# A two-helix minibinder against an HxlR-family regulator

The target was an HxlR-family transcriptional regulator from Abiotrophia, or possibly one domain of it.

Target sequence: MSQIVYYTPDSEIKTECASEALALLLGKKWVPRIIEILSQGPQRFGQLHKELDGASPKMLKQQLALLEANGLIINHKESQANQVSSTYCLTDTGQSLVAIISAMKDWGSQHLQCDHS

Its site was a largely helical, hydrophobic surface bordered by polar side chains. An 80-residue minibinder laid two helices across it.

Starting binder sequence: SSEARMEERMARLFQMMINILEGLIKSLKDWIAEQEAKGGAEAEEDVREGKAMLREWKEDLAALKELKREAEELAREANS

Structure prediction before any mutation:
Amino acid sequence: MSQIVYYTPDSEIKTECASEALALLLGKKWVPRIIEILSQGPQRFGQLHKELDGASPKMLKQQLALLEANGLIINHKESQANQVSSTYCLTDTGQSLVAIISAMKDWGSQHLQCDHS
Amino acid sequence: SSEARMEERMARLFQMMINILEGLIKSLKDWIAEQEAKGGAEAEEDVREGKAMLREWKEDLAALKELKREAEELAREANS
């Protein structure tokens, strides 16, 4: 049957299904994962960190700074009762990326079945 | 055919993701260069971690380009 997309350090591997290859890409790459989490609603840093296994706090803060600098997220800061609360939200551009990620997942599931073959 | 139109749409969506990731990679490279200019133990660690992330993002970029090529091939096959 059709061959599955390759992913290696040299850009080619064989895998048993495109859905698995796509899931590795989207799950391995923290940026799509952060976008997916924020698509469900605004999140505080601690909530994001809890959802992103293996990410150090320092690296997650840097990744969020890069996303903000590229216009994909914003950091809403609100002061109440002498406390500052900080919440990350998608921008309009970040929201458009949600649709792209969703279309990728649907396409992968329509073309290959990994766990049901 | 409707199959070819779907695959062509997917190729365009992969390209949009490629463009976004290319922008993020450029920003990361700029940040790494800033840390290299600072020097010191903390900046050297930041450079090391940043370069590891850059390597991963370049691998993801290559994977997106392969997925785009696959969608383009499927579109051509649907039109033949």
């Amino acid at each position: 049957m059709s061959q599955i997309v390759y992913y290696t350090p040299d850009s080619e591997i064989k895998t048993e299904c495109a859905s698995e290859a796509l899931a590795l890409l989207l799950g391995k790459k923290w940026v799509p994962r952060i976008i997916e989490i924020l698509s469900q609603g605004p999140q505080r840093f601690g909530q994001l960190h809890k959802e992103l296994d293996g990410a150090s706090p320092k690296m997650l803060k840097q990744q969020l700074a890069l996303l903000e600098a590229n216009g994909l997220i914003i950091n809403h800061k609100e002061s109440q009762a002498n406390q500052v609360s900080s919440t990350y939200c998608l921008t309009d551009t970040g929201q458009s990326l949600v649709a792209i990620i969703s279309a990728m997942k649907d396409w992968g599931s329509q073309h290959l079945q990994c766990d049901h073959s | 055919s409707s199959e070819a139109r779907m695959e062509e749409r997917m190729a365009r969506l992969f390209q949009m993701m490629i463009n976004i990731l290319e922008g993020l990679i450029k920003s990361l490279k700029d940040w790494i260069a800033e840390q290299e200019a600072k020097g010191g133990a903390e900046a050297e660690e930041d450079v090391r971690e940043g370069k590891a992330m850059l390597r991963e993002w370049k691998e993801d970029l290559a994977a997106l380009k392969e997925l785009k090529r696959e969608a383009e091939e499927l579109a051509r096959e649907a039109n033949s």

Binder helix 1 ran from target Trp107 and His111, past Met104, Ile100 and Leu97, to Asn70 and Gln62. Helix 2 returned from target Lys58, past Lys29, Leu25 and Leu22, to Trp107.

Every binding outcome rested on a computed assessment of a predicted structure; nothing was measured. Each step made substitutions in the baseline, the best binder so far, which at first was the starting design.

## Helix 1, facing target Leu97 and Trp107

Step 1. Carrying glutamate 7 to threonine, isoleucine 20 to tyrosine and leucine 74 to aspartate, the binder was predicted to be far weaker than the baseline. Binder Glu7 had hydrogen-bonded to target Trp107 and His111, while Ile20 had rested on target Leu97 and Leu74 on target Trp107. The variant could not be placed reliably. A shortened polar group, a bulky ring or a charge on a nonpolar surface could each have been responsible.

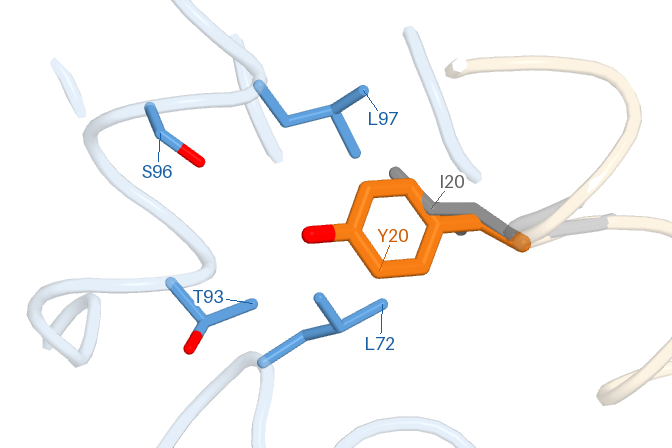
Isoleucine 20 to tyrosine, overlaid on the baseline pose, with the old side chain gray, the new one orange and target Leu72, Thr93, Ser96 and Leu97 blue. Only one of the repeated predictions is pictured each time, with dashes for its possible hydrogen bonds; the text goes by what most predictions agree on, which may be fewer bonds.

Step 2. Isoleucine 20 to valine and alanine 63 to valine in the binder greatly weakened modelled binding. No dependable arrangement emerged. Valine, one carbon smaller than isoleucine, may have fitted less well against target Leu97. Binder Ala63 had made no lasting contact, but valine suits a helix less well than alanine and could also have contributed.

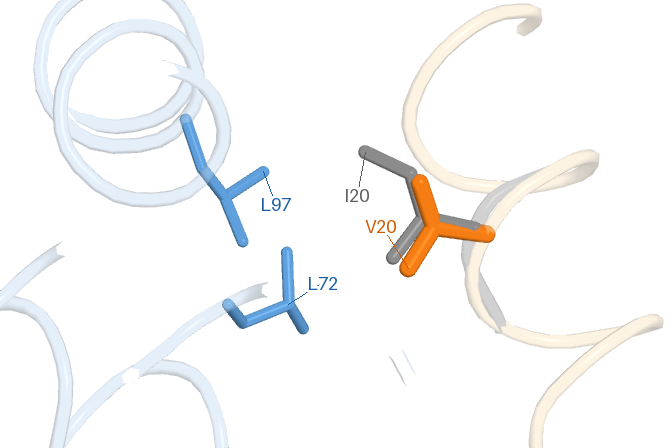
Isoleucine 20 to valine, overlaid on the baseline pose beside target Leu72 and Leu97.

Step 3. Judged against the baseline, the variant with glutamate 7 to arginine and glycine 23 to histidine had a far looser predicted hold. Its position was uncertain. Arginine reversed the charge and removed the hydrogen-bond acceptor facing target Trp107 and His111, while histidine added bulk where binder Gly23 had grazed target Asn70. Either might have disturbed the fit.

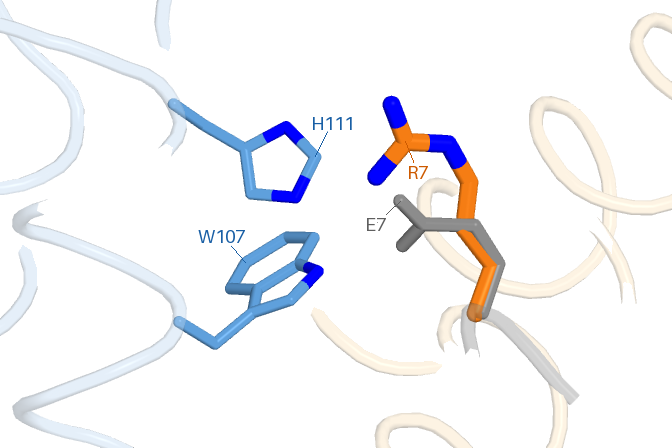
Glutamate 7 to arginine, overlaid on the baseline pose beside target Trp107 and His111.

Step 4. For predicted binding, combining isoleucine 20 to leucine, leucine 21 to valine and alanine 62 to glutamate was harmful. The variant's contacts could not be assigned. Of the original residues, only binder Ile20 had steadily touched the target, so its shape against target Leu97 may have mattered, although no variant isolated it.

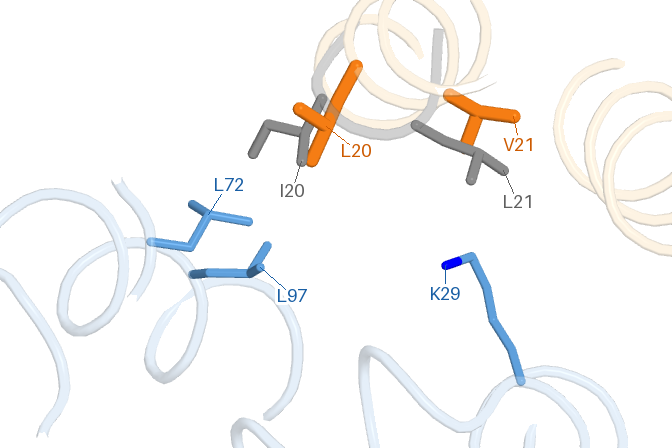
Isoleucine 20 to leucine and leucine 21 to valine, overlaid on the baseline pose with target Lys29, Leu72 and Leu97.

Step 5. In the mutant with glutamate 7 to leucine, phenylalanine 14 to arginine and glutamate 42 to glutamine, computed binding was sharply diminished. The complex was poorly defined. Arginine brought a charge where binder Phe14 had covered target Met104 and Trp107, probably a costly place to bury one. The other substitutions removed the carboxylates that had engaged target Trp107, His111 and Lys58.

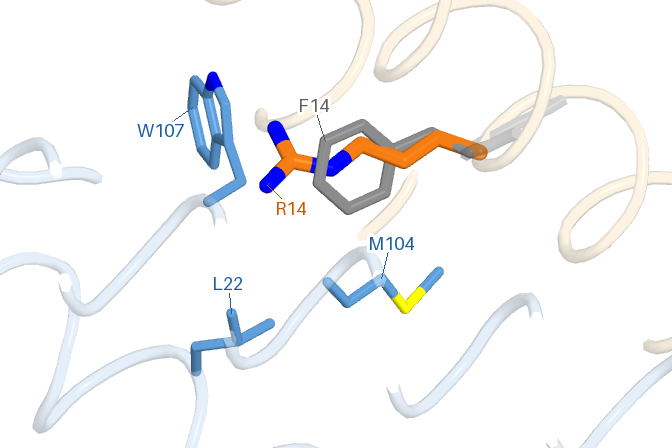
Phenylalanine 14 to arginine, overlaid on the baseline pose with target Leu22, Met104 and Trp107.

## The helix 2 face

Step 6. Carrying phenylalanine 14 to isoleucine, glutamate 59 to phenylalanine and leucine 67 to valine, the binder was expected to be about as strong as the baseline, which was kept. Binder Ile14 still met target Met104 but no longer Trp107, Val67 stayed on target Leu22, and Phe59 reached target Thr8. The smaller hydrophobic residues seemed tolerable, though a gain may have masked a loss.

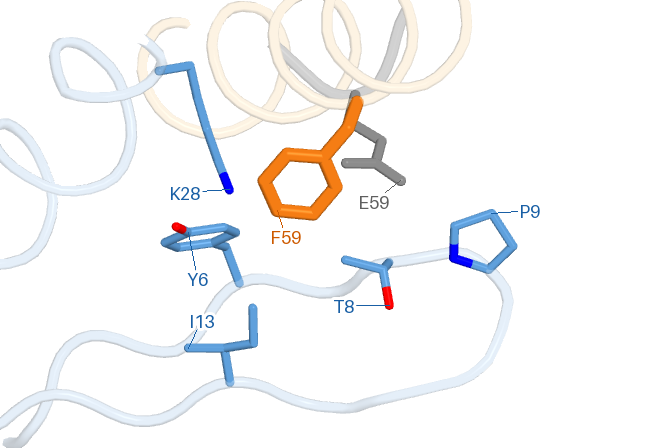
Glutamate 59 to phenylalanine, with target Tyr6, Thr8, Pro9, Ile13 and Lys28.

Step 7. Glutamate 7 to leucine, tryptophan 57 to valine and alanine 62 to threonine greatly weakened predicted binding. The model gave no trustworthy placement. Binder Trp57 had spanned target Trp30 and Leu66, a space valine was unlikely to fill, and leucine at binder position 7 offered no side-chain hydrogen bonds.

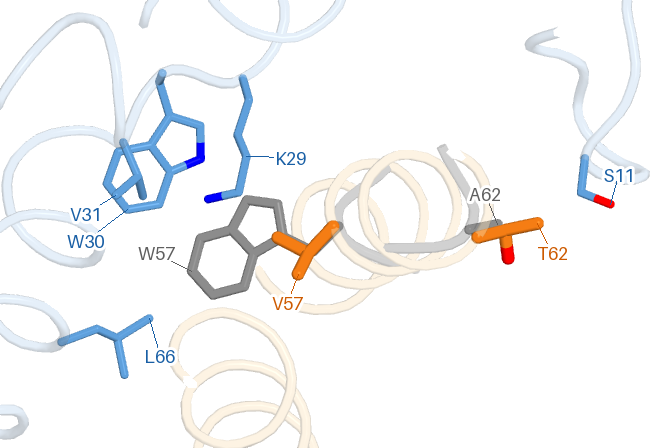
Tryptophan 57 to valine and alanine 62 to threonine, overlaid on the baseline pose with target Ser11, Lys29, Trp30, Val31 and Leu66.

Step 8. Against the baseline, the variant with leucine 13 to phenylalanine, aspartate 60 to proline and leucine 74 to lysine had a much looser modelled hold. Its orientation was unresolved. Proline lacks a backbone amide hydrogen and probably distorted helix 2 where Asp60 had met target Leu25 and Lys29. Extra bulk at target Ile100 and a charge near target Trp107 were other possible costs.

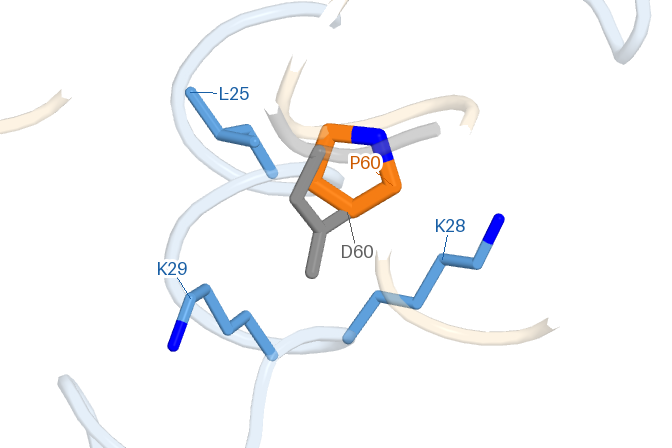
Aspartate 60 to proline, overlaid on the baseline pose with target Leu25, Lys28 and Lys29.

Step 9. For computed binding, methionine 16 to leucine with aspartate 60 to methionine was essentially inconsequential, and neither was kept. Binder Leu16 lay against target Ile100 as methionine had. Binder Met60 stayed beside target Lys29 and traded Leu25 for Pro32, suggesting that an acid was not essential there in this design.

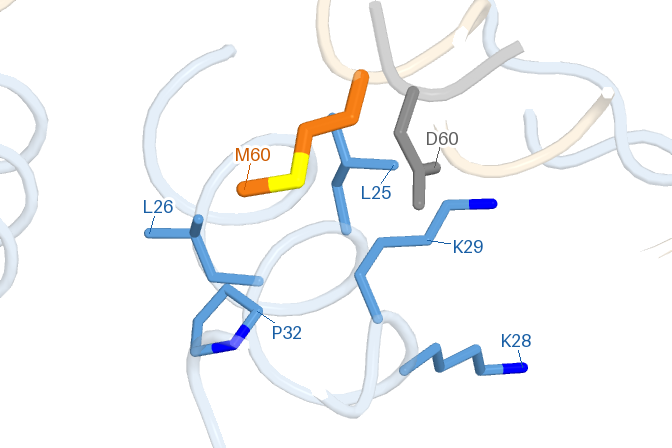
Aspartate 60 to methionine, with target Leu25, Leu26, Lys28, Lys29 and Pro32.

Step 10. The mutant combined methionine 17 to tyrosine, serine 27 to tyrosine and tryptophan 57 to leucine; predicted binding was greatly diminished. No clear binding geometry remained. Binder Met17 had sat among target Leu97, Ile100 and Met104, and Ser27 had hydrogen-bonded to target Asn70. Crowding at either place could not be separated from removal of the binder's Trp57 ring.

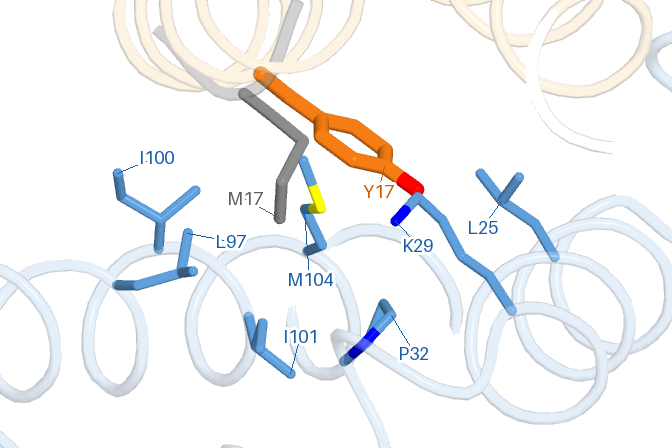
Methionine 17 to tyrosine, overlaid on the baseline pose with target residues including Leu97, Ile100, Ile101 and Met104.

## Around target Lys29 and Met104

Step 11. Carrying methionine 6 to glutamate and glutamate 56 to aspartate, the binder was predicted to be far stronger, and it replaced the starting design as the baseline. Binder position 6 had no persistent contact before or after, Asp56 gained only a glancing one with target Lys29, and binder Met17 lost touch with target Met104. The contacts did not explain so large a gain.

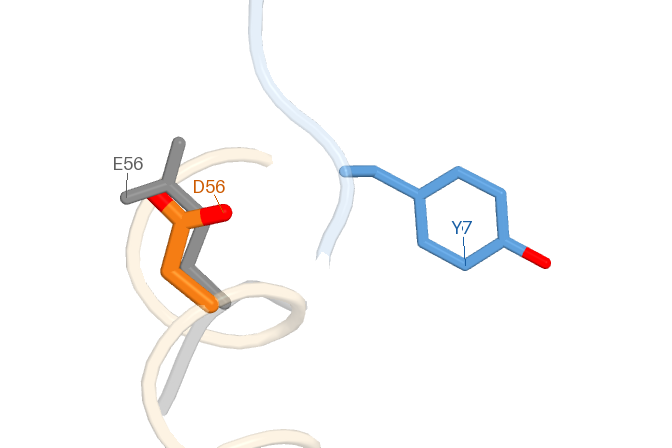
Glutamate 56 to aspartate, with target Tyr7.

Step 12. Phenylalanine 14 to tryptophan and aspartate 60 to asparagine greatly weakened modelled binding relative to the new baseline. The variant's placement was unreliable. Binder Asp60 had by now formed a salt bridge with target Lys29, which neutral asparagine could not reproduce. Tryptophan may also have been too large for the space beside target Met104 and Trp107.

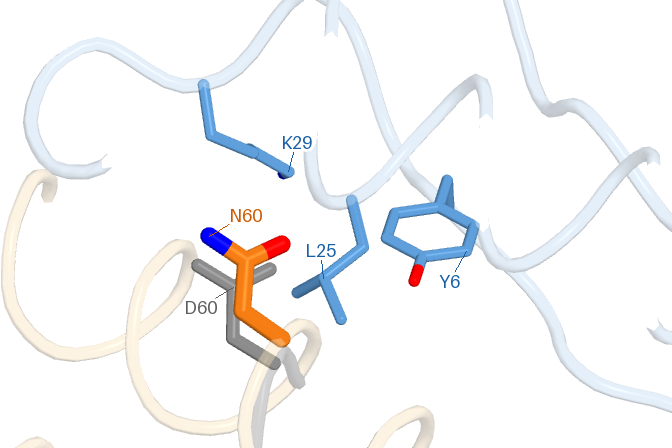
Aspartate 60 to asparagine, overlaid on the baseline pose with target Tyr6, Leu25 and Lys29.

Step 13. Judged against the baseline, the variant with methionine 17 to tyrosine, glutamate 66 to arginine and glutamate 70 to isoleucine had a firmer predicted hold, and all three were carried forward. Binder Tyr17 covered target Leu97, Ile100 and Met104, where methionine had reached only Leu97. Binder Ile70 settled against target Thr8 and Trp107, replacing glutamate's faint contacts. Binder position 66 switched from target Ile4 to Asp10, a suitable neighbour for arginine, while binder Glu59 left target Tyr7.

Fuller nonpolar coverage plausibly helped. The result also suggested that the loss in step 10 came from tyrosine 17's companions or its earlier setting.

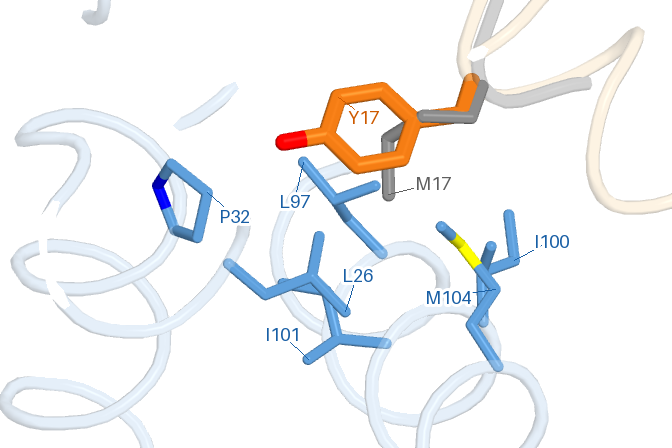
Methionine 17 to tyrosine, with target Leu26, Pro32, Leu97, Ile100, Ile101 and Met104.

Step 14. For predicted binding, the set of phenylalanine 14 to tyrosine, glutamate 49 to methionine and alanine 78 to threonine was very harmful. New contacts could not be read with confidence. Tyrosine may have pushed an unpaired hydroxyl against target Met104 and Trp107, consistent with the losses alongside arginine and tryptophan and the tolerance of isoleucine. Binder Glu49 had touched target Met59, however, so its replacement might also have counted.

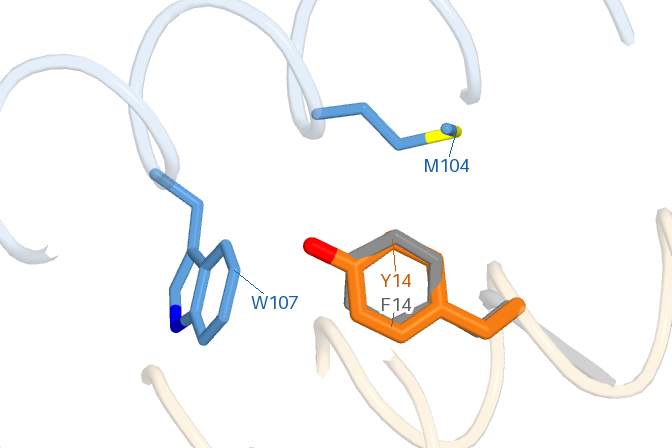
Phenylalanine 14 to tyrosine, overlaid on the baseline pose beside target Met104 and Trp107.

## Target Trp107 and the polar rim

Step 15. In the mutant with glutamate 7 to histidine, serine 27 to histidine and aspartate 60 to lysine, computed binding was diminished. The binder shifted. Its His7 hydrogen-bonded to target Trp107 and leaned on that ring and His111, while its Glu6 joined both and took over the His111 hydrogen bond. Binder His27 kept the bond to target Asn70 and also met Ala69.

Binder Lys60 retained target Leu25 but lost the salt bridge to Lys29, making charge repulsion a plausible cause. Binder Trp57 also parted from target Gln63, and Ile70 from target Trp107.

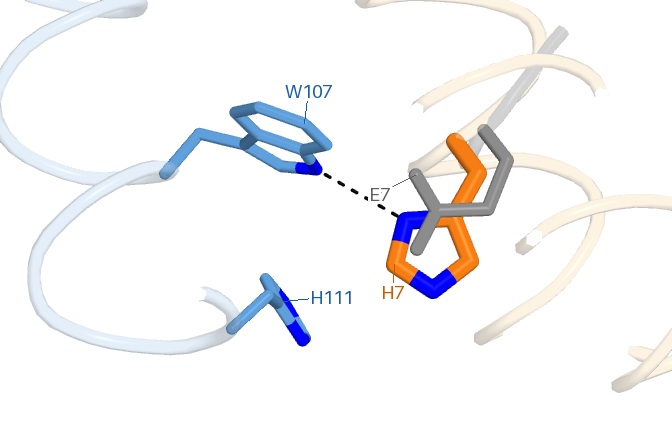
Glutamate 7 to histidine, with target Trp107 and His111.

Step 16. Carrying aspartate 56 to asparagine, alanine 63 to leucine and isoleucine 70 to phenylalanine, the binder was predicted to be little different, and the baseline stood. Binder Asn56 still only brushed target Lys29. Leu63 reached target Ala21 and Leu25, where alanine had skimmed the latter, and Phe70 kept target Trp107 while exchanging Thr8 for Leu112. Binder Trp57 lost target Gln63, so the changes may have offset one another.

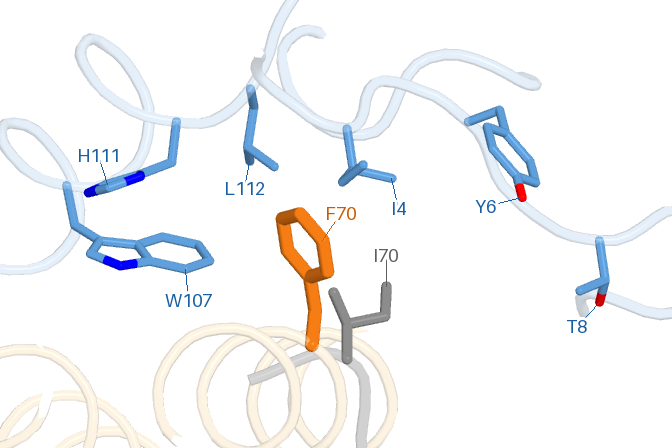
Isoleucine 70 to phenylalanine, with target residues including Thr8, Trp107, His111 and Leu112.

Step 17. Glutamate 7 to histidine, tryptophan 31 to leucine and glutamate 49 to aspartate strengthened modelled binding, and the variant became the baseline. Binder His7 and Glu6 engaged target Trp107 and His111 as in step 15. Binder Leu31 stayed against target Gln62 without tryptophan's hydrogen bond, and Asp49 remained on target Met59. Binder Glu42 lost its salt bridge to target Lys58, and Ile70 left target Trp107.

The Glu6 and His7 pairing may have outweighed these losses with binder Ser27 and Asp60 intact, but no substitution was tested alone.

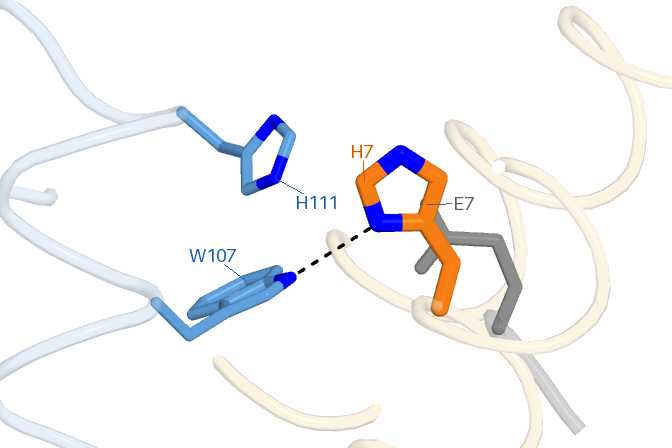
Glutamate 7 to histidine, beside target Trp107 and His111.

## The whole interface

The step 17 design, which also carried the substitutions of steps 11 and 13, was the best overall, with predicted binding far stronger than the start's.

Final binder sequence: SSEAREHERMARLFQMYINILEGLIKSLKDLIAEQEAKGGAEAEEDVRDGKAMLRDWKEDLAALKRLKRIAEELAREANS

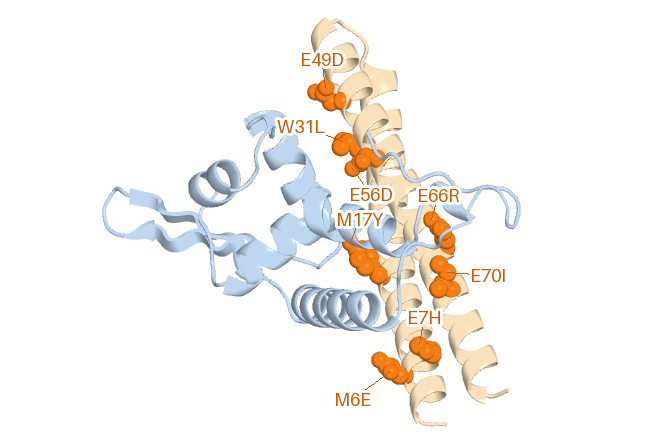
The final complex, with the target pale blue, the binder pale orange and side chains that differ from the start as orange spheres.

The predictions favored a continuous hydrophobic stripe on binder helix 1. Met10 and Phe14 covered target Met104 and Trp107, Leu13, Met16 and Tyr17 gathered around target Ile100, and Ile20, Leu24 and Leu28 met the patch around target Leu66 and Leu72. Position 14 appeared to want a nonpolar side chain no larger than phenylalanine, whereas position 17 had room for tyrosine. On helix 2, the large Trp57 ring met target Val31 and Leu66, while binder Leu64, Leu67 and Leu74 covered target Leu25, Leu22 and Trp107, respectively.

Around that core, the favored design matched the target's polar groups. Binder Glu6 and His7 hydrogen-bonded to target His111 and Trp107, and Ser27 to target Asn70. Binder Glu45 and Asp46 paired with target Lys58, and Asp56 and Asp60 with target Lys29.

The predictions disfavored binders with threonine, arginine or leucine at 7; arginine, tryptophan or tyrosine at 14; tyrosine, valine or leucine at 20; a ring at 27; a smaller residue at 57; proline, asparagine or lysine at 60; or a charge at 74. Because the substitutions always came in groups, each of these preferences remained an inference.